A lone aspartate is the only charged residue in this site on type IV prepilin from Enterobacteriaceae. Around it lie strands and loops rich in serine, threonine, asparagine and valine.

The target sequence: METSNIQTVVTNAQQLKQTQGGYNFTSGTTMTGTLIQQGGAPKAGWTIQGTASSGTGTMWNSYGGQVVMAPVASNGFNNGFSVTTQKVPQADCISIATQLGSGGAFSAISINSTDYSDGLVSAEDAGKACTADTGMTGNNTLVFTHNG

The starting design, a helical minibinder of 85 residues: QSLSIQDRTKFVLEELKRKGPKSSKEMRAVAKETFERVIRRAAENGDDDIASEYFDANGNLKEAVMDADYYAVLMSARNILKKQQ

The predicted pose of the binder on its target:
């Protein structure tokens, strides 16, 4: 469910791209708030905090980690964005990274402190990187960067 | 008067150029430290948009938001460096 929700926000965030300047937001908070305001958050599994219509709402995954969409600049303007999801347990971190890192859909993936600049993540790679849990609590951070 | 995302990216870019980190881990550390310093200075100087963005009512850093934004800014700075070659 988490992988489909990540794919949903990536698809819906592309509707926020402006003809001039791309993803013209001042921060991840404003991009995320606008996504939520326009109805782009997933319909199930994730939680919205705050008033969705306000433009200042926040989005939280099923593990209680905050999810943030943030603009990424290239070629002189914000033509891409990242999706950050947090507090992910090890087993789900490996599964999500392997699934989303197998098809070339993202220009870059990050797991905790490890970068995958080609956006490709094998299960072996994910197993080595998804190691940030604290006790029984998920603590892995994944970032998926989309160009376009 | 508010600090733009381009300004934040520029500060990170210039610090990466100045320190010349050799590894991805070192680059992340430089970027995170620089980003946090820049937003704290902006908040202290009366940038209310930055202050409310990254700091809660008690003045504590909103770490989840800061972590996402510093990395996005780092990716932007890396893209600029790649383009300049």
């Amino acid at each position: 469910m988490e992988t489909s929700n990540i794919q949903t926000v990536v698809t819906n965030a592309q509707q926020l791209k402006q003809t001039q300047g791309g993803y013209n937001f001042t921060s991840g908070t404003t991009m995320t708030g606008t996504l939520i305001q326009q109805g782009g958050a997933p319909k199930a599994g994730w939680t919205i905090q705050g008033t969705a219509s306000s433009g200042t709402g926040t989005m939280w995954n099923s593990y209680g980690g905050q999810v943030v969409m943030a603009p990424v600049a290239s070629n002189g303007f914000n033509n891409g964005f990242s999706v950050t999801t947090q507090k992910v347990p090890q087993a789900d971190c490996i599964s999500i990274a392997t699934q989303l890192g197998s098809g070339g859909a993202f220009s870059a993936i990050s797991i905790n402190s490890t970068d995958y600049s080609d956006g490709l993540v094998s299960a072996e790679d994910a197993g080595k990187a998804c190691t940030a849990d604290t006790g029984m609590t998920g603590n892995n951070t994944l970032v998926f960067t989309h160009n376009g | 008067q508010s600090l733009s995302i381009q300004d934040r990216t520029k500060f990170v870019l210039e610090e990466l150029k100045r320190k010349g980190p050799k590894s991805s881990k070192e680059m992340r550390a430089v970027a995170k430290e620089t980003f946090e310093r820049v937003i704290r200075r902006a908040a202290e100087n009366g940038d209310d948009d930055i202050a409310s963005e990254y700091f809660d009512a008690n003045g504590n850093l909103k770490e989840a938001v800061m972590d996402a934004d510093y990395y996005a800014v780092l990716m932007s700075a890396r893209n600029i460096l790649k383009k300049q070659q």

Every structure and outcome here comes from computation, and none from experiment. Each round makes one or two swaps in the parent, the best design so far, and they carry forward only if they improve on it.

At the start, the binder's fourth helix lies across the target's strands. Helix 2 reaches the aspartate, D115, while helices 1 and 3 meet the target stretch from T26 to T29.

## Round 1: A72→K

Binder A72, midway along helix 4, just grazes target A70, P71, V72 and S82. What does a lysine do here?

Result: The swap is predicted to be severely damaging. The binder can no longer be placed with confidence, probably because a long, charged side chain does not fit this close, mostly nonpolar spot.

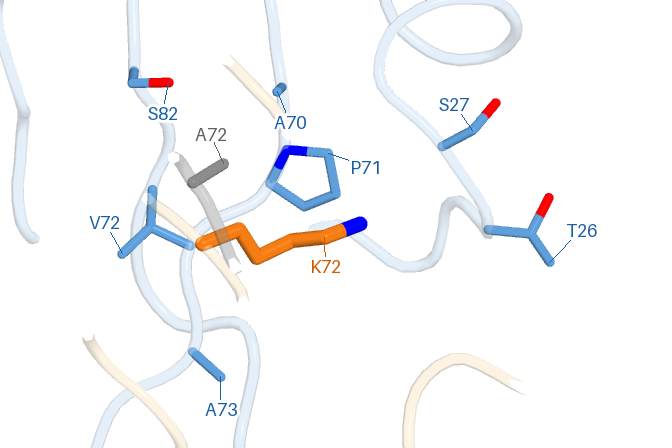
A72→K is shown with the old side chain in gray, the new one in orange, and target residues including A70, P71, V72 and S82 in blue. In every panel, a dashed line is a polar contact in that particular model; the text counts only contacts that most of the models share.

## Round 2: A68→L

One turn earlier, binder A68 rests against target V68 and T84. How does the larger, still nonpolar leucine fare?

Result: This design is far less likely to bind, by the model, and no reliable pose emerges. Alanine may already fill the available space, so that extra bulk lifts the helix off the strands.

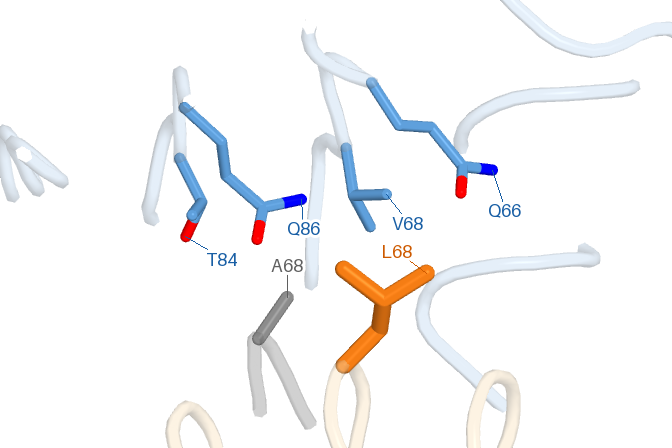
A68→L is shown with target Q66, V68, T84 and Q86.

## Round 3: R28→P/D69→N

Binder R28, on helix 2, forms a salt bridge with target D115 and hydrogen bonds to S110 and the backbone of N112 and S113. Binder D69, on helix 4, bonds to the backbone of target G28. What follows from proline and asparagine in their places?

Result: The pair is predicted to impair binding. N69 keeps its bond, but P28 makes no lasting contact. Binder S24 and Y71 lose their bonds to D115, and Y71 leaves S110 for the N112 backbone. Proline, which also strains helices, is the likelier cause, though neither swap is tested alone.

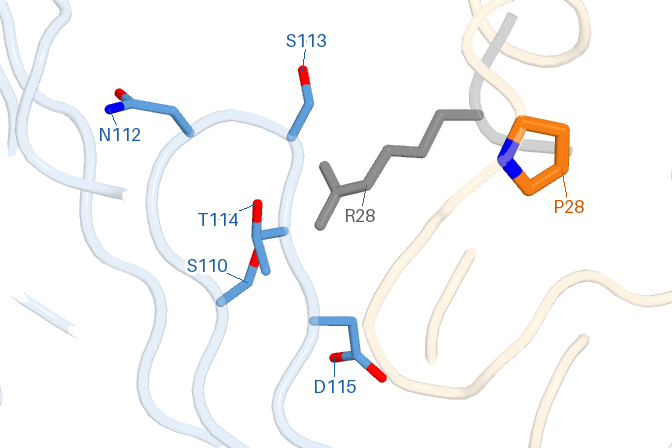
R28→P is shown beside target S110 and N112 through D115.

## Round 4: R28→E/K83→R

Glutamate reverses the charge of binder R28, the partner of target D115. Arginine replaces binder K83, which hydrogen bonds to target N75 from the end of helix 4. What should we expect?

Result: We get a far poorer predicted binder, with no dependable pose. Repulsion between E28 and D115 is a plausible reason, but R83 may contribute.

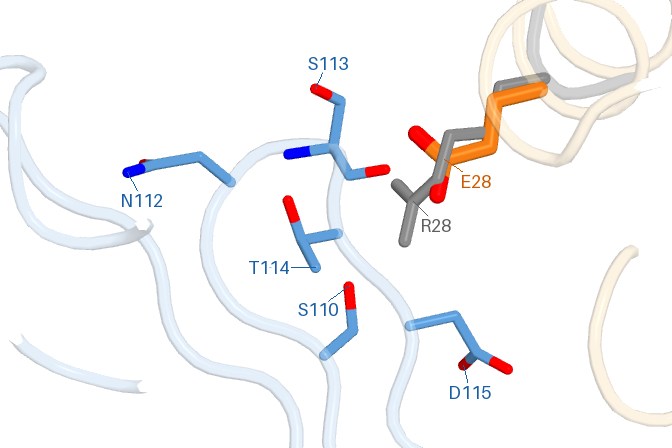
R28→E appears with target S110, S113 and D115.

## Round 5: A68→H

Return to binder A68, seated on target V68 and T84. Does histidine, with its flat, polar ring, behave differently from leucine?

Result: It too is predicted to be very harmful, and the binder finds no settled position. Two chemically different side chains fare alike, which points to size as the problem.

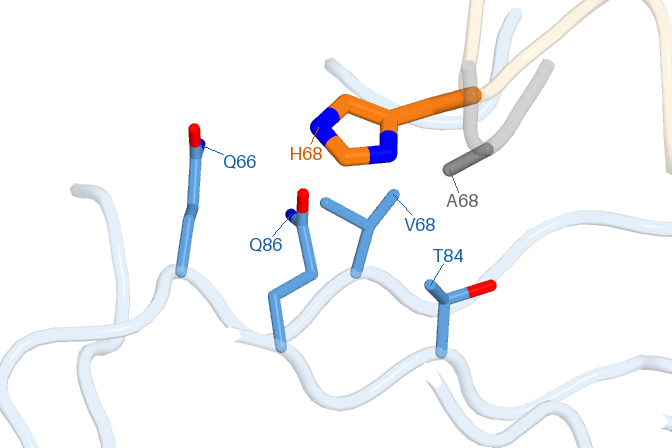
A68→H appears with target Q66, V68, T84 and Q86.

## Round 6: E53→D/A68→L

Binder E53, on helix 3, lies against target S27 and T29 and hydrogen bonds to both. What if it shortens to aspartate while leucine again replaces A68 over target V68 and T84?

Result: Binding is predicted to be greatly impaired, and no trustworthy pose remains. Leucine alone does as much, so we learn only that aspartate does not rescue it.

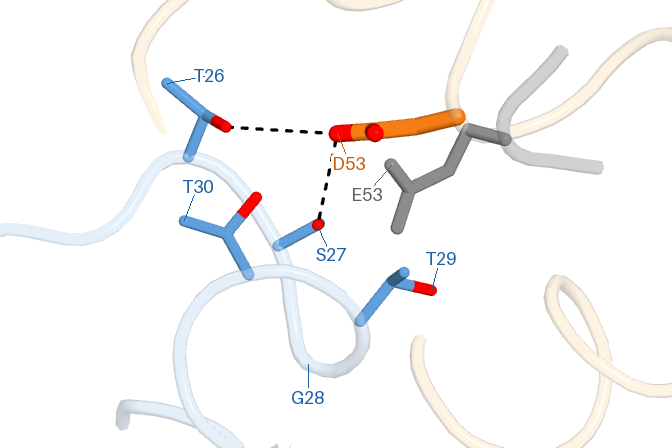
E53→D is drawn beside target T26 through T30.

## Round 7: K83→E

Binder K83 hydrogen bonds to target N75, in a loop at the edge of the site. What happens when its charge is reversed?

Result: The swap is predicted to be advantageous, and E83 joins the parent. It lies against target S74 and bonds to the backbone of N75. A carboxylate accepts hydrogen bonds well from backbone amides, which may explain why it suits this loop.

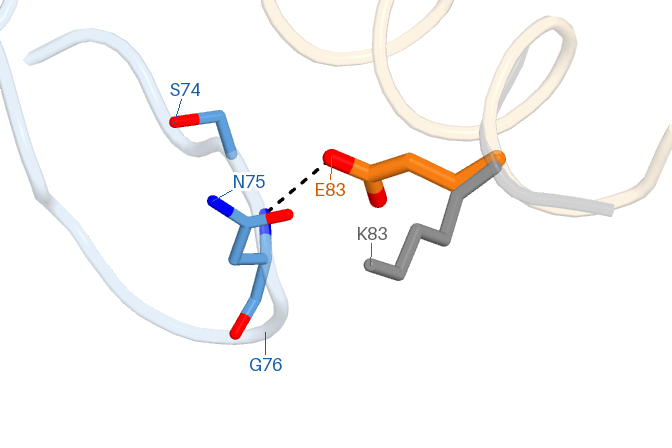
K83→E is shown with target S74, N75 and G76.

## Round 8: S24→Q/E83→K

Binder S24, on helix 2, hydrogen bonds to target D115, while E83 holds target S74 and N75. How does a longer glutamine at 24 do, with lysine restored at 83?

Result: The design is less likely to bind, by the model. Q24 touches D115 and bonds to its backbone, and K83 bonds to N75 but gives up S74 and the loop backbone. Undoing the previous gain could account for the decline, leaving the glutamine's own effect unknown.

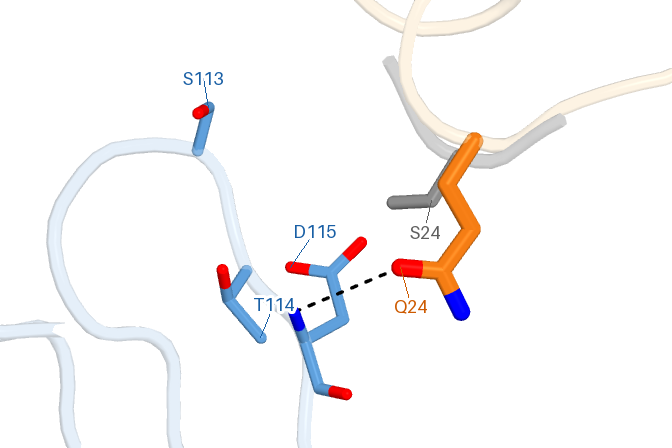
S24→Q is drawn with target S113, T114 and D115.

## Round 9: R28→F/Y71→S

Binder R28 bonds to target S110, N112, S113 and D115. Binder Y71, on helix 4, also bonds to D115 and leans on S110 and V143. What comes of putting phenylalanine at 28 and serine at 71?

Result: Together they make a better predicted binder, and both are kept. F28 lies over S110, S113 and D115, while S71 still touches V143. Binder S24 shifts its bonding to the backbone of S113 and D115, and binder K25 meets S113. A ring covering this surface may make up for the lost polar bonds, perhaps using room the tyrosine frees, but neither swap can be credited alone.

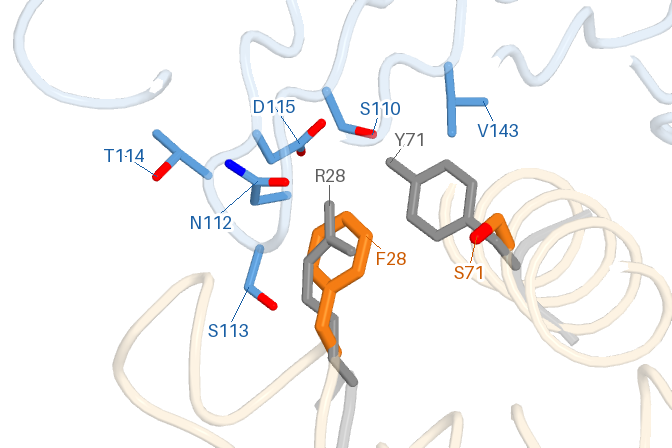
R28→F/Y71→S is shown with target S110, S113, D115 and V143.

## Round 10: V65→H

Binder V65, early in helix 4, only brushes target T29 and Q66. What does histidine make of that position?

Result: The swap is predicted to be highly damaging. H65 gains contact and a hydrogen bond with T29, while binder A64 loses its hold on Q66. These contacts do not explain so large a drop, though the ring may disturb how the helix sits.

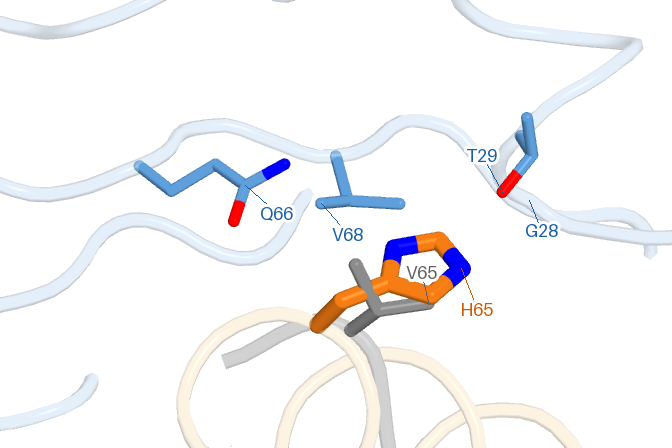
V65→H appears with target G28, T29, Q66 and V68.

## Round 11: D49→E

Binder D49, on helix 3, has no consistent contact with the target. Does lengthening it by one carbon matter?

Result: The change is predicted to be tolerated, without gain, so the parent stands. E49 has no regular partner either, the likely reason little changes. Binder K25 slips off target S113 at no evident cost.

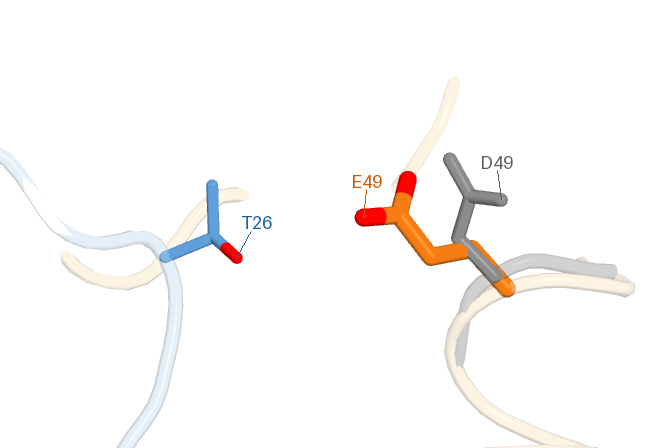
D49→E is drawn with target T26.

## Round 12: K82→Q

Binder K82, late in helix 4, makes glancing contact with target S117. What is the effect of an uncharged glutamine?

Result: Predicted binding is essentially unchanged, and K82 stays. Q82 does not engage the target, and binder M27 loses contact with target D115. The lysine seems to contribute little.

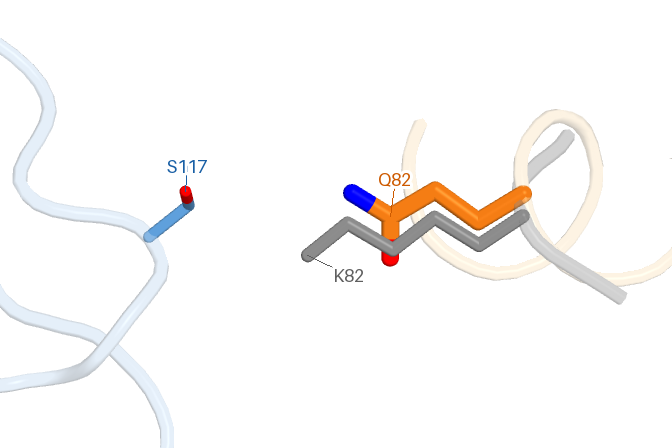
K82→Q is shown with target S117.

## Round 13: A64→S

Binder A64, on helix 4, sits against target Q66, and its backbone hydrogen bonds to Q86. What does adding a hydroxyl do?

Result: Serine is predicted to be harmless but no better, and is not kept. Both contacts persist, presumably because serine is still small and the bond needs only the backbone.

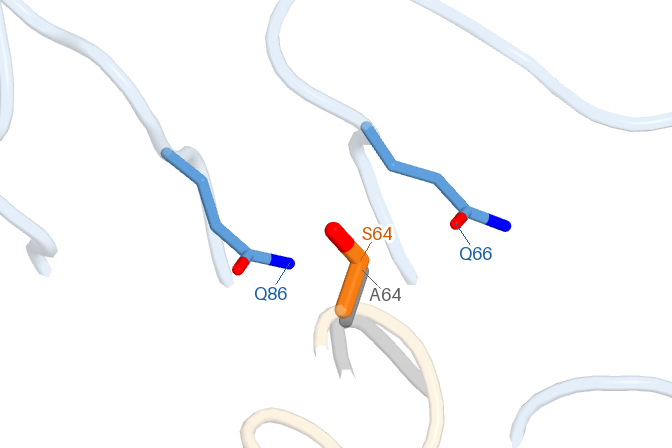
A64→S appears with target Q66 and Q86.

## Round 14: E53→Y/D69→T

Two binder acids hold one short target stretch, E53 bonding to S27 and T29, and D69 to the backbone of G28. How do tyrosine and threonine compare?

Result: The pair yields a much poorer predicted binder. Y53 touches T29 but bonds to target Q66, and T69 rests on target V68. Binder R8 loses its bond to target T26 as binder I5 gains one, and binder M27 and A64 lose packing contacts. Losing the bonds to S27, G28 and T29 probably shifts the binder, though the blame cannot be divided between the swaps.

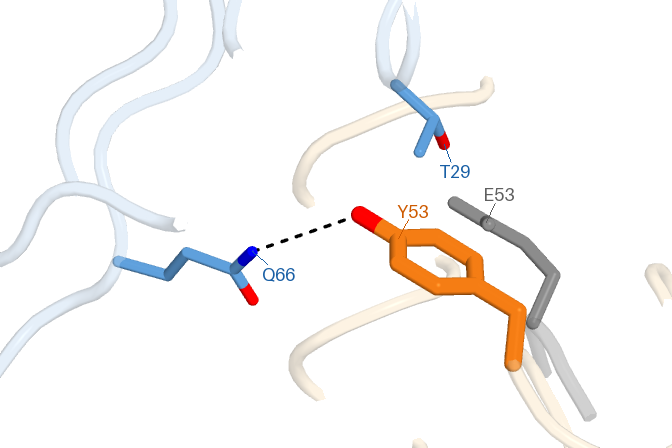
E53→Y is shown with target T29 and Q66, the old binder laid onto the new pose.

## Round 15: S71→R

Binder position 71, once tyrosine and now serine, touches only target V143. What happens with a long, positive arginine there?

Result: This swap is predicted to improve binding, and R71 enters the parent. It lies along target T141 and V143 and hydrogen bonds to the backbone of N112. Reach seems to be the advantage, with a stem that packs and a tip that donates a bond. No salt bridge from R71 to D115 appears.

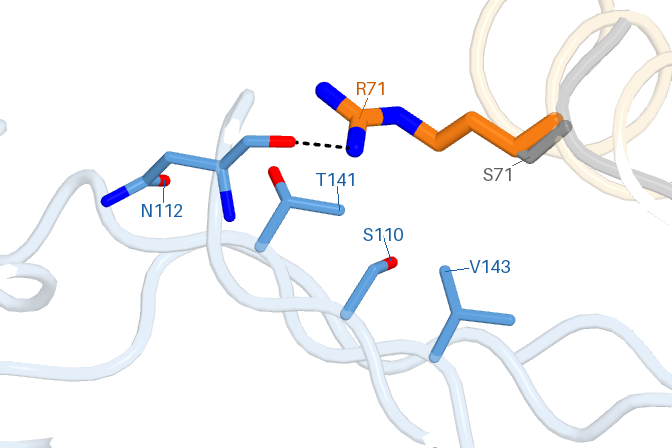
S71→R is drawn with target S110, N112, T141 and V143.

## Round 16: E53→Q

Binder E53 still lies against target S27 and T29 and bonds to both. What if it keeps its shape but loses its charge?

Result: Glutamine is predicted to be tolerated, on a par with the parent, which keeps E53. Q53 retains only the bond to S27, suggesting that neither the charge nor the T29 contact is essential.

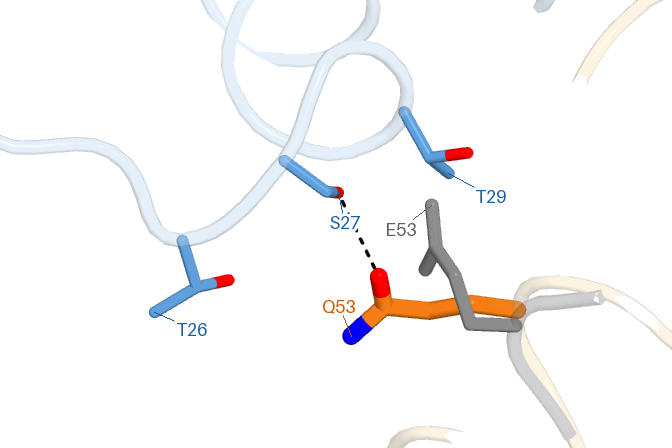
E53→Q appears with target T26, S27 and T29.

## What does this target want?

The best design comes from round 15. It carries R28→F/Y71→R/K83→E relative to the start and is a far better predicted binder, with a confidently modelled interface.

Its sequence: QSLSIQDRTKFVLEELKRKGPKSSKEMFAVAKETFERVIRRAAENGDDDIASEYFDANGNLKEAVMDADYRAVLMSARNILKEQQ

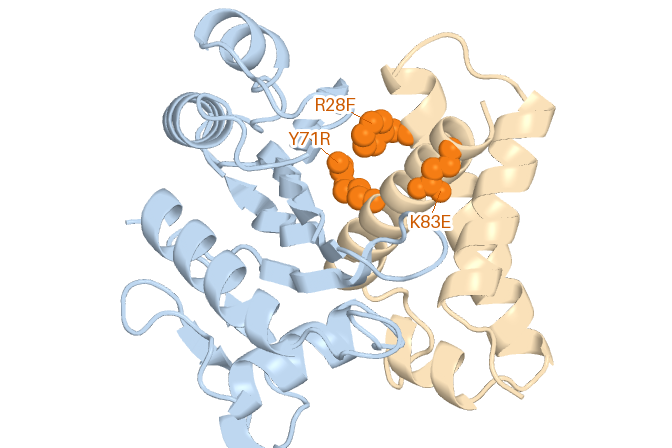
The whole final complex is shown with the target in pale blue, the binder in pale orange, and the side chains that differ from the start as orange spheres.

The predictions favor small side chains where helix 4 crosses the target's strands: alanine at binder 68 and 72, and alanine or serine at 64. They also prefer valine to histidine at 65. Near target D115, they favor phenylalanine at binder 28, introduced together with the removal of Y71, and a long hydrogen bond donor, arginine, at 71.

Toward the edges, they favor polar groups that bond to the target's backbone and hydroxyls: glutamate at binder 83, glutamate or glutamine at 53, and probably aspartate at 69 and serine at 24. Binder I5, R8, M75, S76 and N79 add modelled contacts, as does R78 through a salt bridge to D115, but none of these is tested by a swap.

The predictions argue against added bulk at binder 65, 68 and 72. Less certainly, since these swaps come in pairs, they also disfavor proline or an acid at 28, and giving up the bonds to target S27, G28 and T29 all at once.